Shaping a minibinder against a fungal HNH domain protein

The starting design is a helical minibinder of 63 residues, whose second and third helices lie against the C-terminal region of an HNH domain-containing protein from Dothideomycetes. All the complexes here are computer models, and the binding outcomes are predictions drawn from them rather than measurements.

Target sequence: MISEDEIANYEDFRDCVSELLISRLSGTAGKKKKKASKGRKNEIKSVKRPEQDQEDNDALTADLGETIEYLASEIFPSLPDDLRILSYSDIQNDAQLAGKYSVPLDSDIYEDLLQPMPLSVSDSLTSYGLLSDPTDLPRLLEPVFTSYITSRTAAPPEFAPSSRATECEICEREHLPLTYHHLIPRAVHAKVVKRGWHASWELNKVAWLCRACHSFVHRLATNEELAKEWYSIELLLERDDVQKWAVWVSKVRWKAK

Starting binder sequence: MTIQEQLKARLKKLFEENPADDKESFFQLMDDSIDILKEEFGLSQHEAYTEFFDFAEEYFEEN

In silico complex, binder last:
């Protein structure tokens, strides 16, 4: 049974199963599969039936979607709860979970995933010609789990570290060294998530600031205040004191040091 | 003298006694000025920075 909270994860898992089946049937190393198919056809040579070969291929192709859905629906519910709801935010907020579902999986963790799996999975894979020996099931499914975990733990694109800016994002000067500023300071990440102020995938947003502006921002507000109230450049620039600083610092000439 | 005039006089004295000719001396002067404005004139931190930069802009334009 797949709960409403698990639907997105289930669909990602099903897509990983789909990629496995398509890869195996399309024969990325496919000369061996074609030989096996042709060898099986040749072994059944009491009757040579091109129509039966096409009918078998058409039947397999026609029910491929049903096979994918069946396998995914049999495998996914057998997985641990923490894997069925796995997300990027989970591994950012839980080091033990991040270690548990680090790819490639530790062999004992992977064996624990396979232990509760219904025999119908192995039987179905054998029946569709994707598995010749039940002891090969772990090797066959390993890419499915690797792809699923990788997909579920990848940083969302809008929250990945951005390109380095060419100018300070507060004072707009271009020829000063820039450092990055965590808009939500690292020291308070745990508090922010616990209090629900930001999603965990938002915690790594940065702004590129010259050293003077970086120092100024940390003088204006505590780490908690930055995280709660001033967590974007747009918000900082709304402050009159920041605006006055930005104008002043762009005009000042310090002695070269 | 008005409170505004007292504030500016106090900051002028501090700036004259503590010349700021590099980043580190400027931040020290700023920190000291903010402390004075908060402790002696009762400003909030936001108000203190606003008054400091208004004064600093005027002071450094004339020098």
């Amino acid at each position: 049974m797949i709960s409403e909270d698990e639907i997105a994860n289930y669909e990602d898992f099903r897509d990983c199963v789909s990629e496995l089946l398509i890869s195996r049937l399309s024969g990325t190393a496919g000369k061996k599969k074609k030989k096996a198919s042709k060898g099986r056809k040749n072994e059944i040579k009491s009757v040579k039936r091109p129509e039966q070969d096409q009918e078998d291929n058409d039947a397999l192709t026609a029910d491929l979607g049903e096979t994918i859905e069946y396998l995914a629906s049999e495998i996914f519910p057998s997985l641990p709860d923490d894997l069925r709801i796995l997300s990027y935010s989970d591994i950012q907020n839980d080091a033990q979970l991040a270690g548990k579902y680090s790819v490639p999986l530790d062999s004992d963790i992977y064996e624990d995933l396979l232990q509760p799996m219904p025999l119908s999975v192995s039987d179905s894979l054998t029946s569709y010609g994707l598995l010749s020996d039940p002891t090969d099931l772990p090797r066959l499914l390993e890419p499915v789990f690797t792809s699923y975990i990788t997909s579920r733990t990848a940083a969302p694109p809008e929250f990945a570290p951005s390109s380095r800016a060419t100018e300070c994002e507060i004072c707009e000067r271009e020829h000063l060294p820039l450092t990055y500023h965590h808009l939500i300071p690292r020291a308070v990440h745990a508090k922010v998530v616990k209090r629900g102020w930001h999603a965990s995938w938002e915690l790594n947003k940065v702004a590129w600031l010259c050293r003077a502006c970086h120092s100024f921002v940390h003088r204006l507000a505590t780490n908690e205040e930055l995280a709660k109230e001033w967590y974007s450049i747009e918000l900082l620039l709304e402050r009159d004191d920041v605006q006055k600083w930005a104008v002043w610092v762009s005009k000042v000439r310090w002695k070269a040091k | 003298m008005t409170i505004q005039e007292q504030l500016k006089a106090r900051l002028k004295k501090l700036f004259e006694e503590n010349p700021a000719d590099d980043k580190e001396s400027f931040f020290q002067l700023m920190d000291d000025s903010i402390d004075i404005l908060k402790e002696e004139f009762g400003l909030s931190q936001h108000e203190a920075y606003t008054e400091f930069f208004d004064f600093a802009e005027e002071y450094f334009e004339e020098n």

The binder's F26, F27, M30, Y49 and F53 cover a hydrophobic patch formed by the target's F216, L220, W245, W248 and W254. Around it, the binder's D21, D31, D54 and E57 form salt bridges with the target's K255, R219, K244 and K251, respectively. Each round mutates the best design so far, the parent, and is compared with it.

We begin with K23->M/F60->Y, and predicted affinity increases. In the second helix, K23 rested against the target's W254; methionine keeps that contact and also reaches R211 and A212 as the pose shifts. In the third helix, tyrosine lies on the target's W248 as phenylalanine did. Removing a positive charge near R211 could help, but the two mutations cannot be credited separately. Both enter the parent.

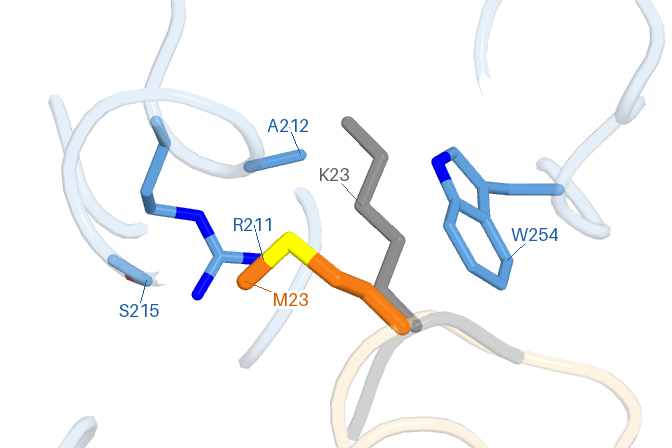
K23->M near the target's R211, A212, S215 and W254, with the old binder laid onto the new pose, the old side chain gray, the new one orange and target residues blue. Each close-up shows one of several predicted models, with close polar atoms joined by dashes; some don't hold up in repeat predictions, and the text doesn't count them.

With E24->N, predicted affinity is essentially unchanged. The glutamate, in the second helix, had no lasting contact with the target, and asparagine only grazes R211. The position seems peripheral, and the parent keeps E24.

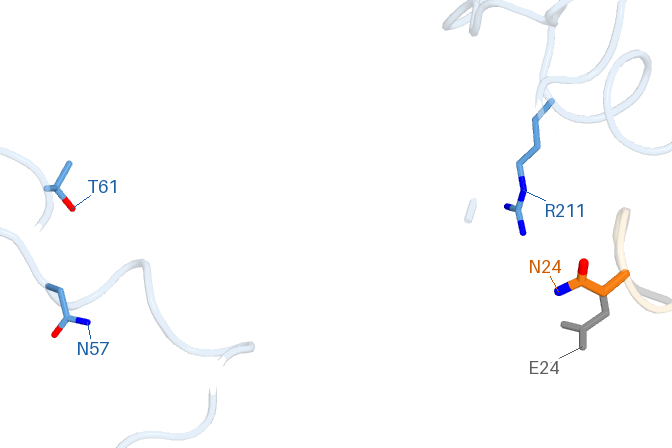
E24->N with the target's N57, T61 and R211.

Next, Y60->S comes out ahead in the prediction. Serine gives up the ring's contact with the target's W248 and makes no steady contact of its own, while the binder's A56 now packs on that tryptophan. Perhaps a smaller residue lets the helix settle closer. S60 is carried forward.

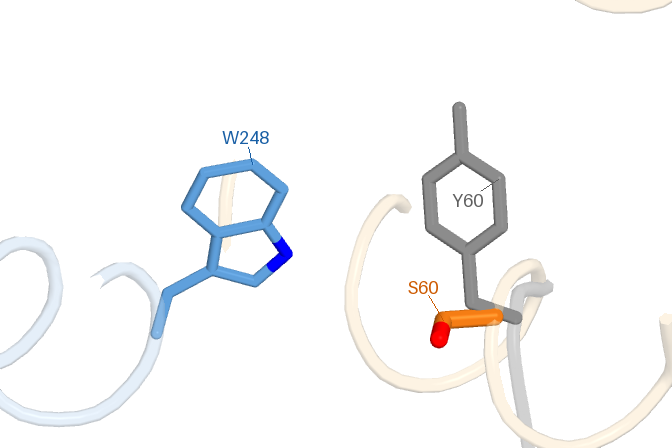
Y60->S with the target's W248.

F27->Y is expected to be a weaker binder. The phenylalanine sits among the target's A212, S215, F216, R219 and W245. Tyrosine hydrogen-bonds to the backbone of A212 but no longer packs on it or on F216. The binder's M23 also loses R211 and A212, and D21 loses its backbone hydrogen bond to the target's K255. Accommodating the hydroxyl apparently costs more than it earns, so F27 stays.

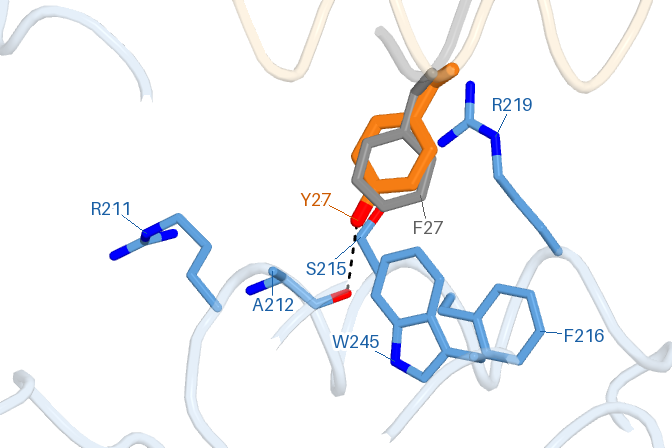
F27->Y among the target's R211, A212, S215, F216, R219 and W245.

Q45->M finishes about level in the prediction. This third-helix glutamine donated a hydrogen bond to the backbone of the target's L220, whereas methionine just brushes R219 and L220. That bond appears dispensable here, though the parent retains Q45.

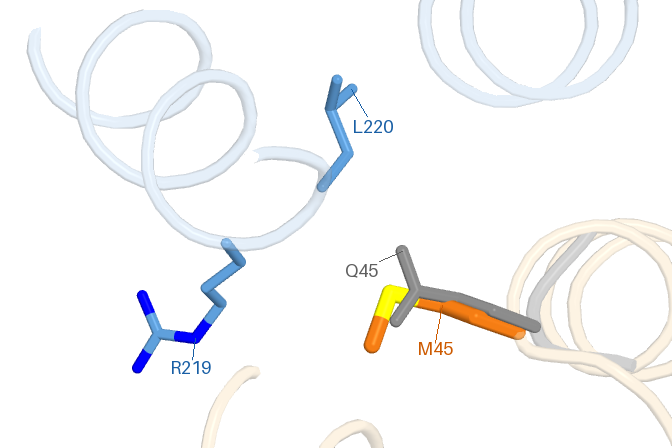
Q45->M beside the target's R219 and L220.

The pair T50->V/E57->P, both in the third helix, is superior by the score. Threonine packed on the target's K244, and the similarly shaped but nonpolar valine adds D240 and D241. Proline trades the glutamate's salt bridge with K251 for packing and a backbone hydrogen bond to the target's W248. Either change could account for the gain, and both are kept.

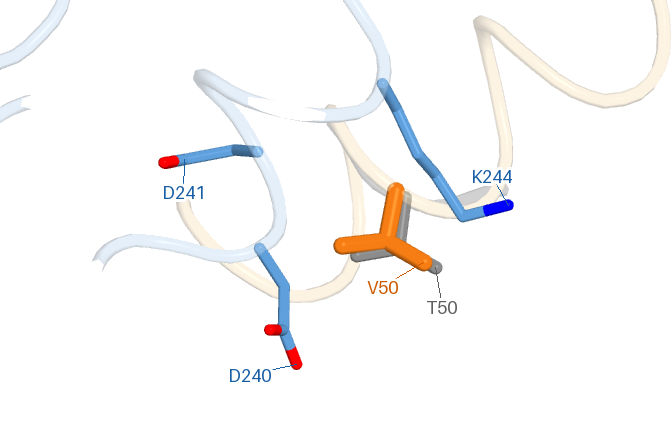
T50->V with the target's D240, D241 and K244.

Q28->R makes little difference to predicted affinity. Neither side chain at this second-helix position holds a contact with the target, so the added charge has no evident partner. Q28 remains.

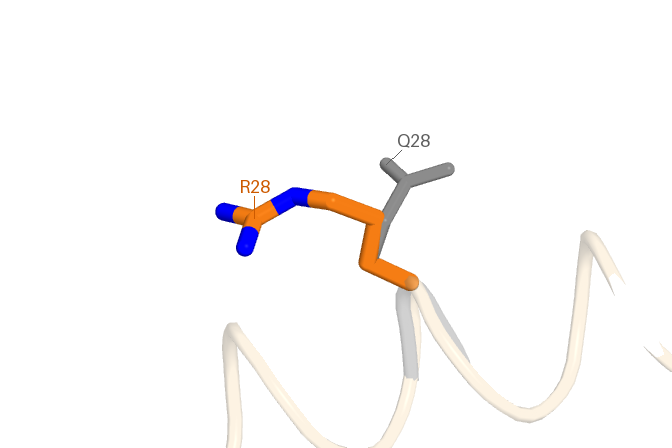
Q28->R, with the old binder laid onto the new pose and no target residue near enough to draw.

For D22->E, the prediction is roughly a tie. The aspartate, in the loop before the second helix, skims the target's W254 and K257; glutamate carries the same charge and skims only W254. We stay with D22.

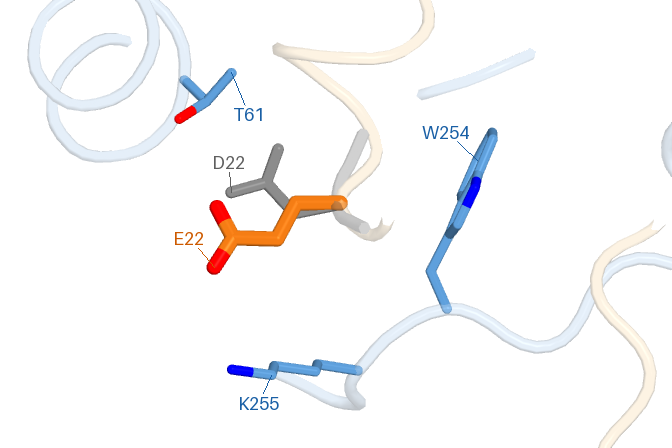
D22->E near the target's T61, W254 and K255, with the old binder laid onto the new pose.

With D31->F, predicted affinity decreases sharply. From the second helix, the aspartate packed against the target's R219 and formed a salt bridge with it. The variant cannot be placed reliably on the target, so its contacts are unknown, but losing the arginine's charge partner is a plausible cause. D31 is retained.

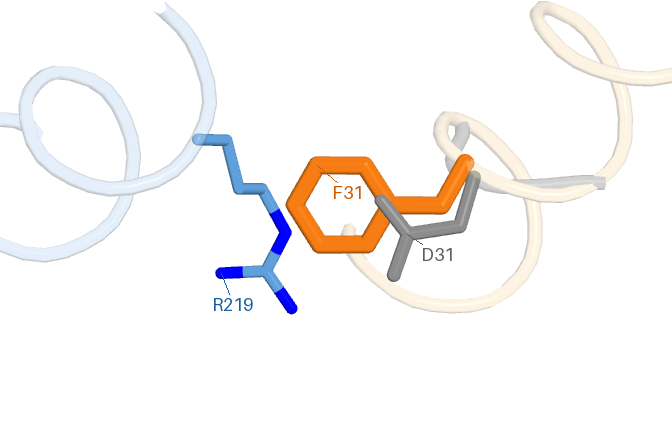
D31->F by the target's R219, with the variant laid onto the earlier design's pose.

Y49->Q is far inferior by the score. The ring, on the third helix, covered the target's F216 and L220, while glutamine makes only glancing contact with R219, L220, R239 and D241. The pose shifts, Q45 loses its hydrogen bond, and the binder's H46 comes off the target's D240 and D241. A flexible amide seems a poor substitute for a broad ring, and Y49 stays.

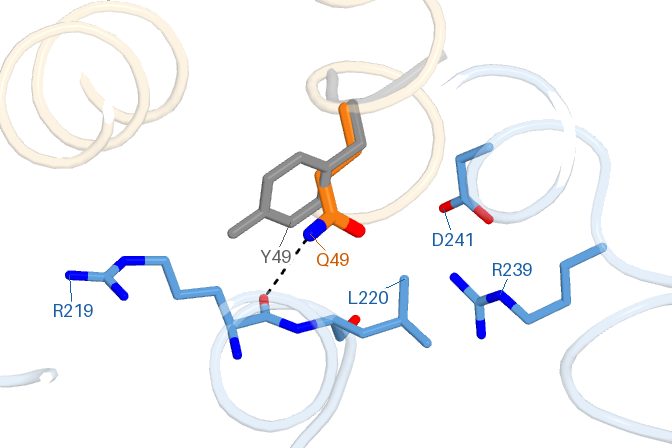
Y49->Q near the target's R219, L220, R239 and D241, with the old binder laid onto the new pose.

A56->V is expected to be a stronger binder. Both residues pack on the target's W248, but valine offers more nonpolar surface and probably fits against the ring more fully. The pose shifts too, with the binder's D21 gaining a salt bridge to K255 and H46 leaving D240. V56 joins the parent.

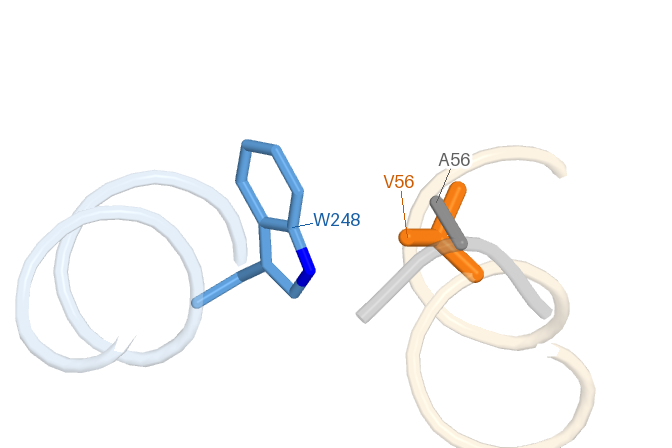
A56->V against the target's W248.

F26->L falls far behind in the prediction. Leucine touches the same target tryptophans, W248 and W254, although the pose moves and D21 loses its salt bridge. The contacts alone hardly explain so large a drop; a flat aromatic ring may simply fit these tryptophans better. The parent keeps F26.

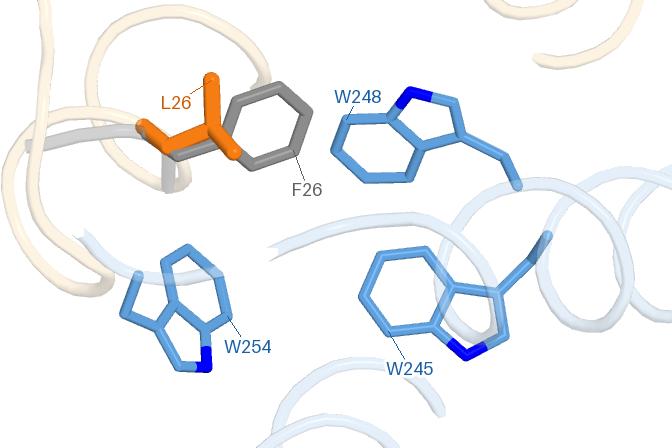
F26->L with the target's W245, W248 and W254.

D22->E/F27->D is expected to be a much weaker binder. D22 only grazed the target's W254 and K255, while F27 filled the site beside F216 and W245, and the variant yields no trustworthy pose. Since D22->E alone was neutral in an earlier parent, the likely cause is a charge replacing a ring in hydrophobic surroundings. Neither mutation is adopted.

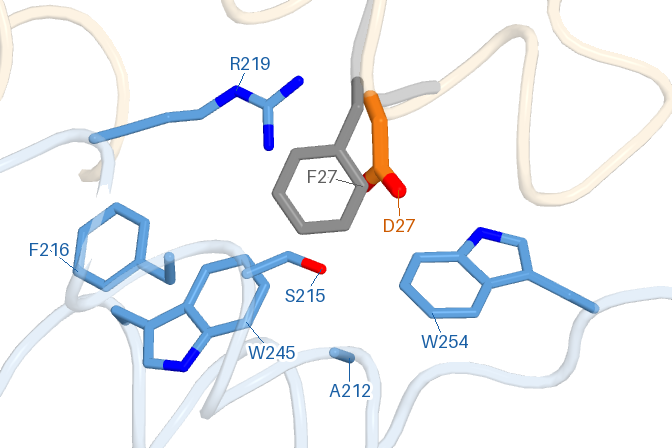
F27->D near the target's A212, S215, F216, R219, W245 and W254, with the variant laid onto the earlier design's pose.

On V50->R, predicted affinity decreases. Arginine forms a salt bridge with the target's D240 but gives up valine's packing on D241 and K244. An exposed ion pair may not repay the loss of that close fit, so V50 stays.

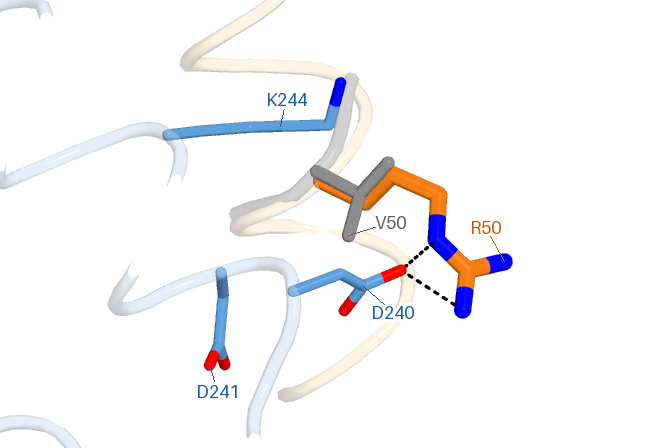
V50->R with the target's D240, D241 and K244.

Y49->Q, repeated in the parent that now carries V56, comes out far behind in the prediction. Glutamine hydrogen-bonds to the backbone of the target's R219 and packs on L220 and D241, as tyrosine did, but misses F216. The binder's H46 gains a hydrogen bond to R239, while Q45 loses its own. Both glutamine variants leave F216, suggesting that this contact matters, and Y49 is kept.

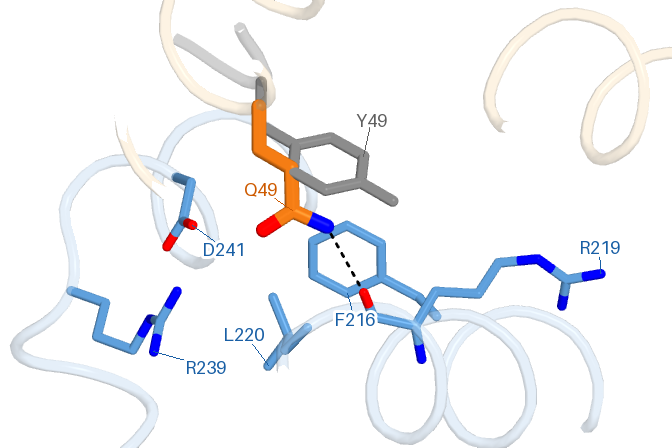
Y49->Q among the target's F216, R219, L220, R239 and D241.

V50->K is far inferior by the score. Where valine packed on the target's D241 and K244, lysine scarcely reaches K244 and forms no salt bridge. Like arginine, it brings a long, positive chain next to a target lysine and loses packing, here with nothing in return. V50 remains.

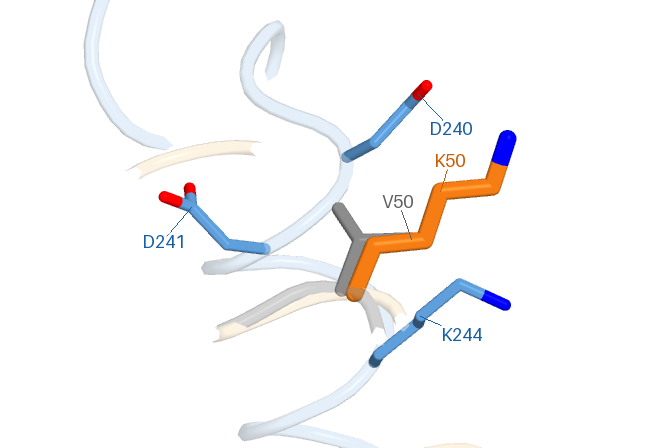
V50->K with the target's D240, D241 and K244.

With F53->L, predicted affinity increases. Leucine keeps the phenylalanine's contacts with the target's F216, K244 and W245, exchanging W248 for D241. In the shifted pose, the binder's F26 reaches W245 and Y49 leaves D241. The smaller side chain may let the core pack more closely, and L53 is kept.

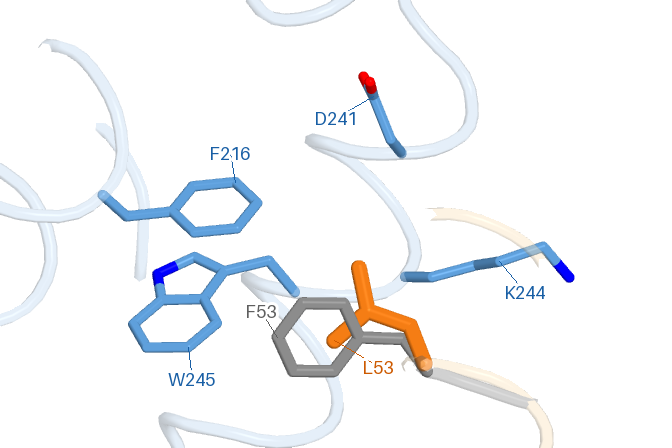
F53->L among the target's F216, D241, K244 and W245, with the old binder laid onto the new pose.

This design, K23->M/T50->V/F53->L/A56->V/E57->P/F60->S relative to the start, is the best of the run. It comes out far ahead of the starting design in the prediction, and its interface is modelled with confidence.

Final binder sequence: MTIQEQLKARLKKLFEENPADDMESFFQLMDDSIDILKEEFGLSQHEAYVEFLDFVPEYSEEN

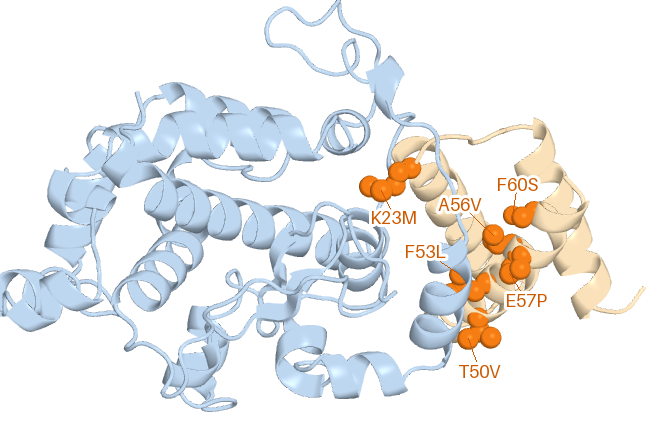
The final complex, with the target pale blue, the binder pale orange and side chains that differ from the start as orange spheres.

So what does this target want? The predictions favor a hydrophobic core with phenylalanine at binder position 26 against the target's tryptophans, phenylalanine at 27 beside F216 and W245, and tyrosine at 49 over F216 and L220. Nearby they prefer modest side chains: leucine at 53, valine at 56 against W248, and serine at 60. M23, V50 and P57 suit the edges, though each arrived with another mutation.

At the rim, the models favor keeping the binder's D31 opposite the target's R219, and they also pair D21 with K255 and D54 with K244. Binder positions 22, 24, 28 and 45 tolerate the changes tried. The predictions argue against a hydroxyl or charge at 27, leucine at 26, glutamine at 49, an aromatic ring at 31 and long basic residues at 50. In these models, a new hydrogen bond or salt bridge does not make up for lost core or edge packing.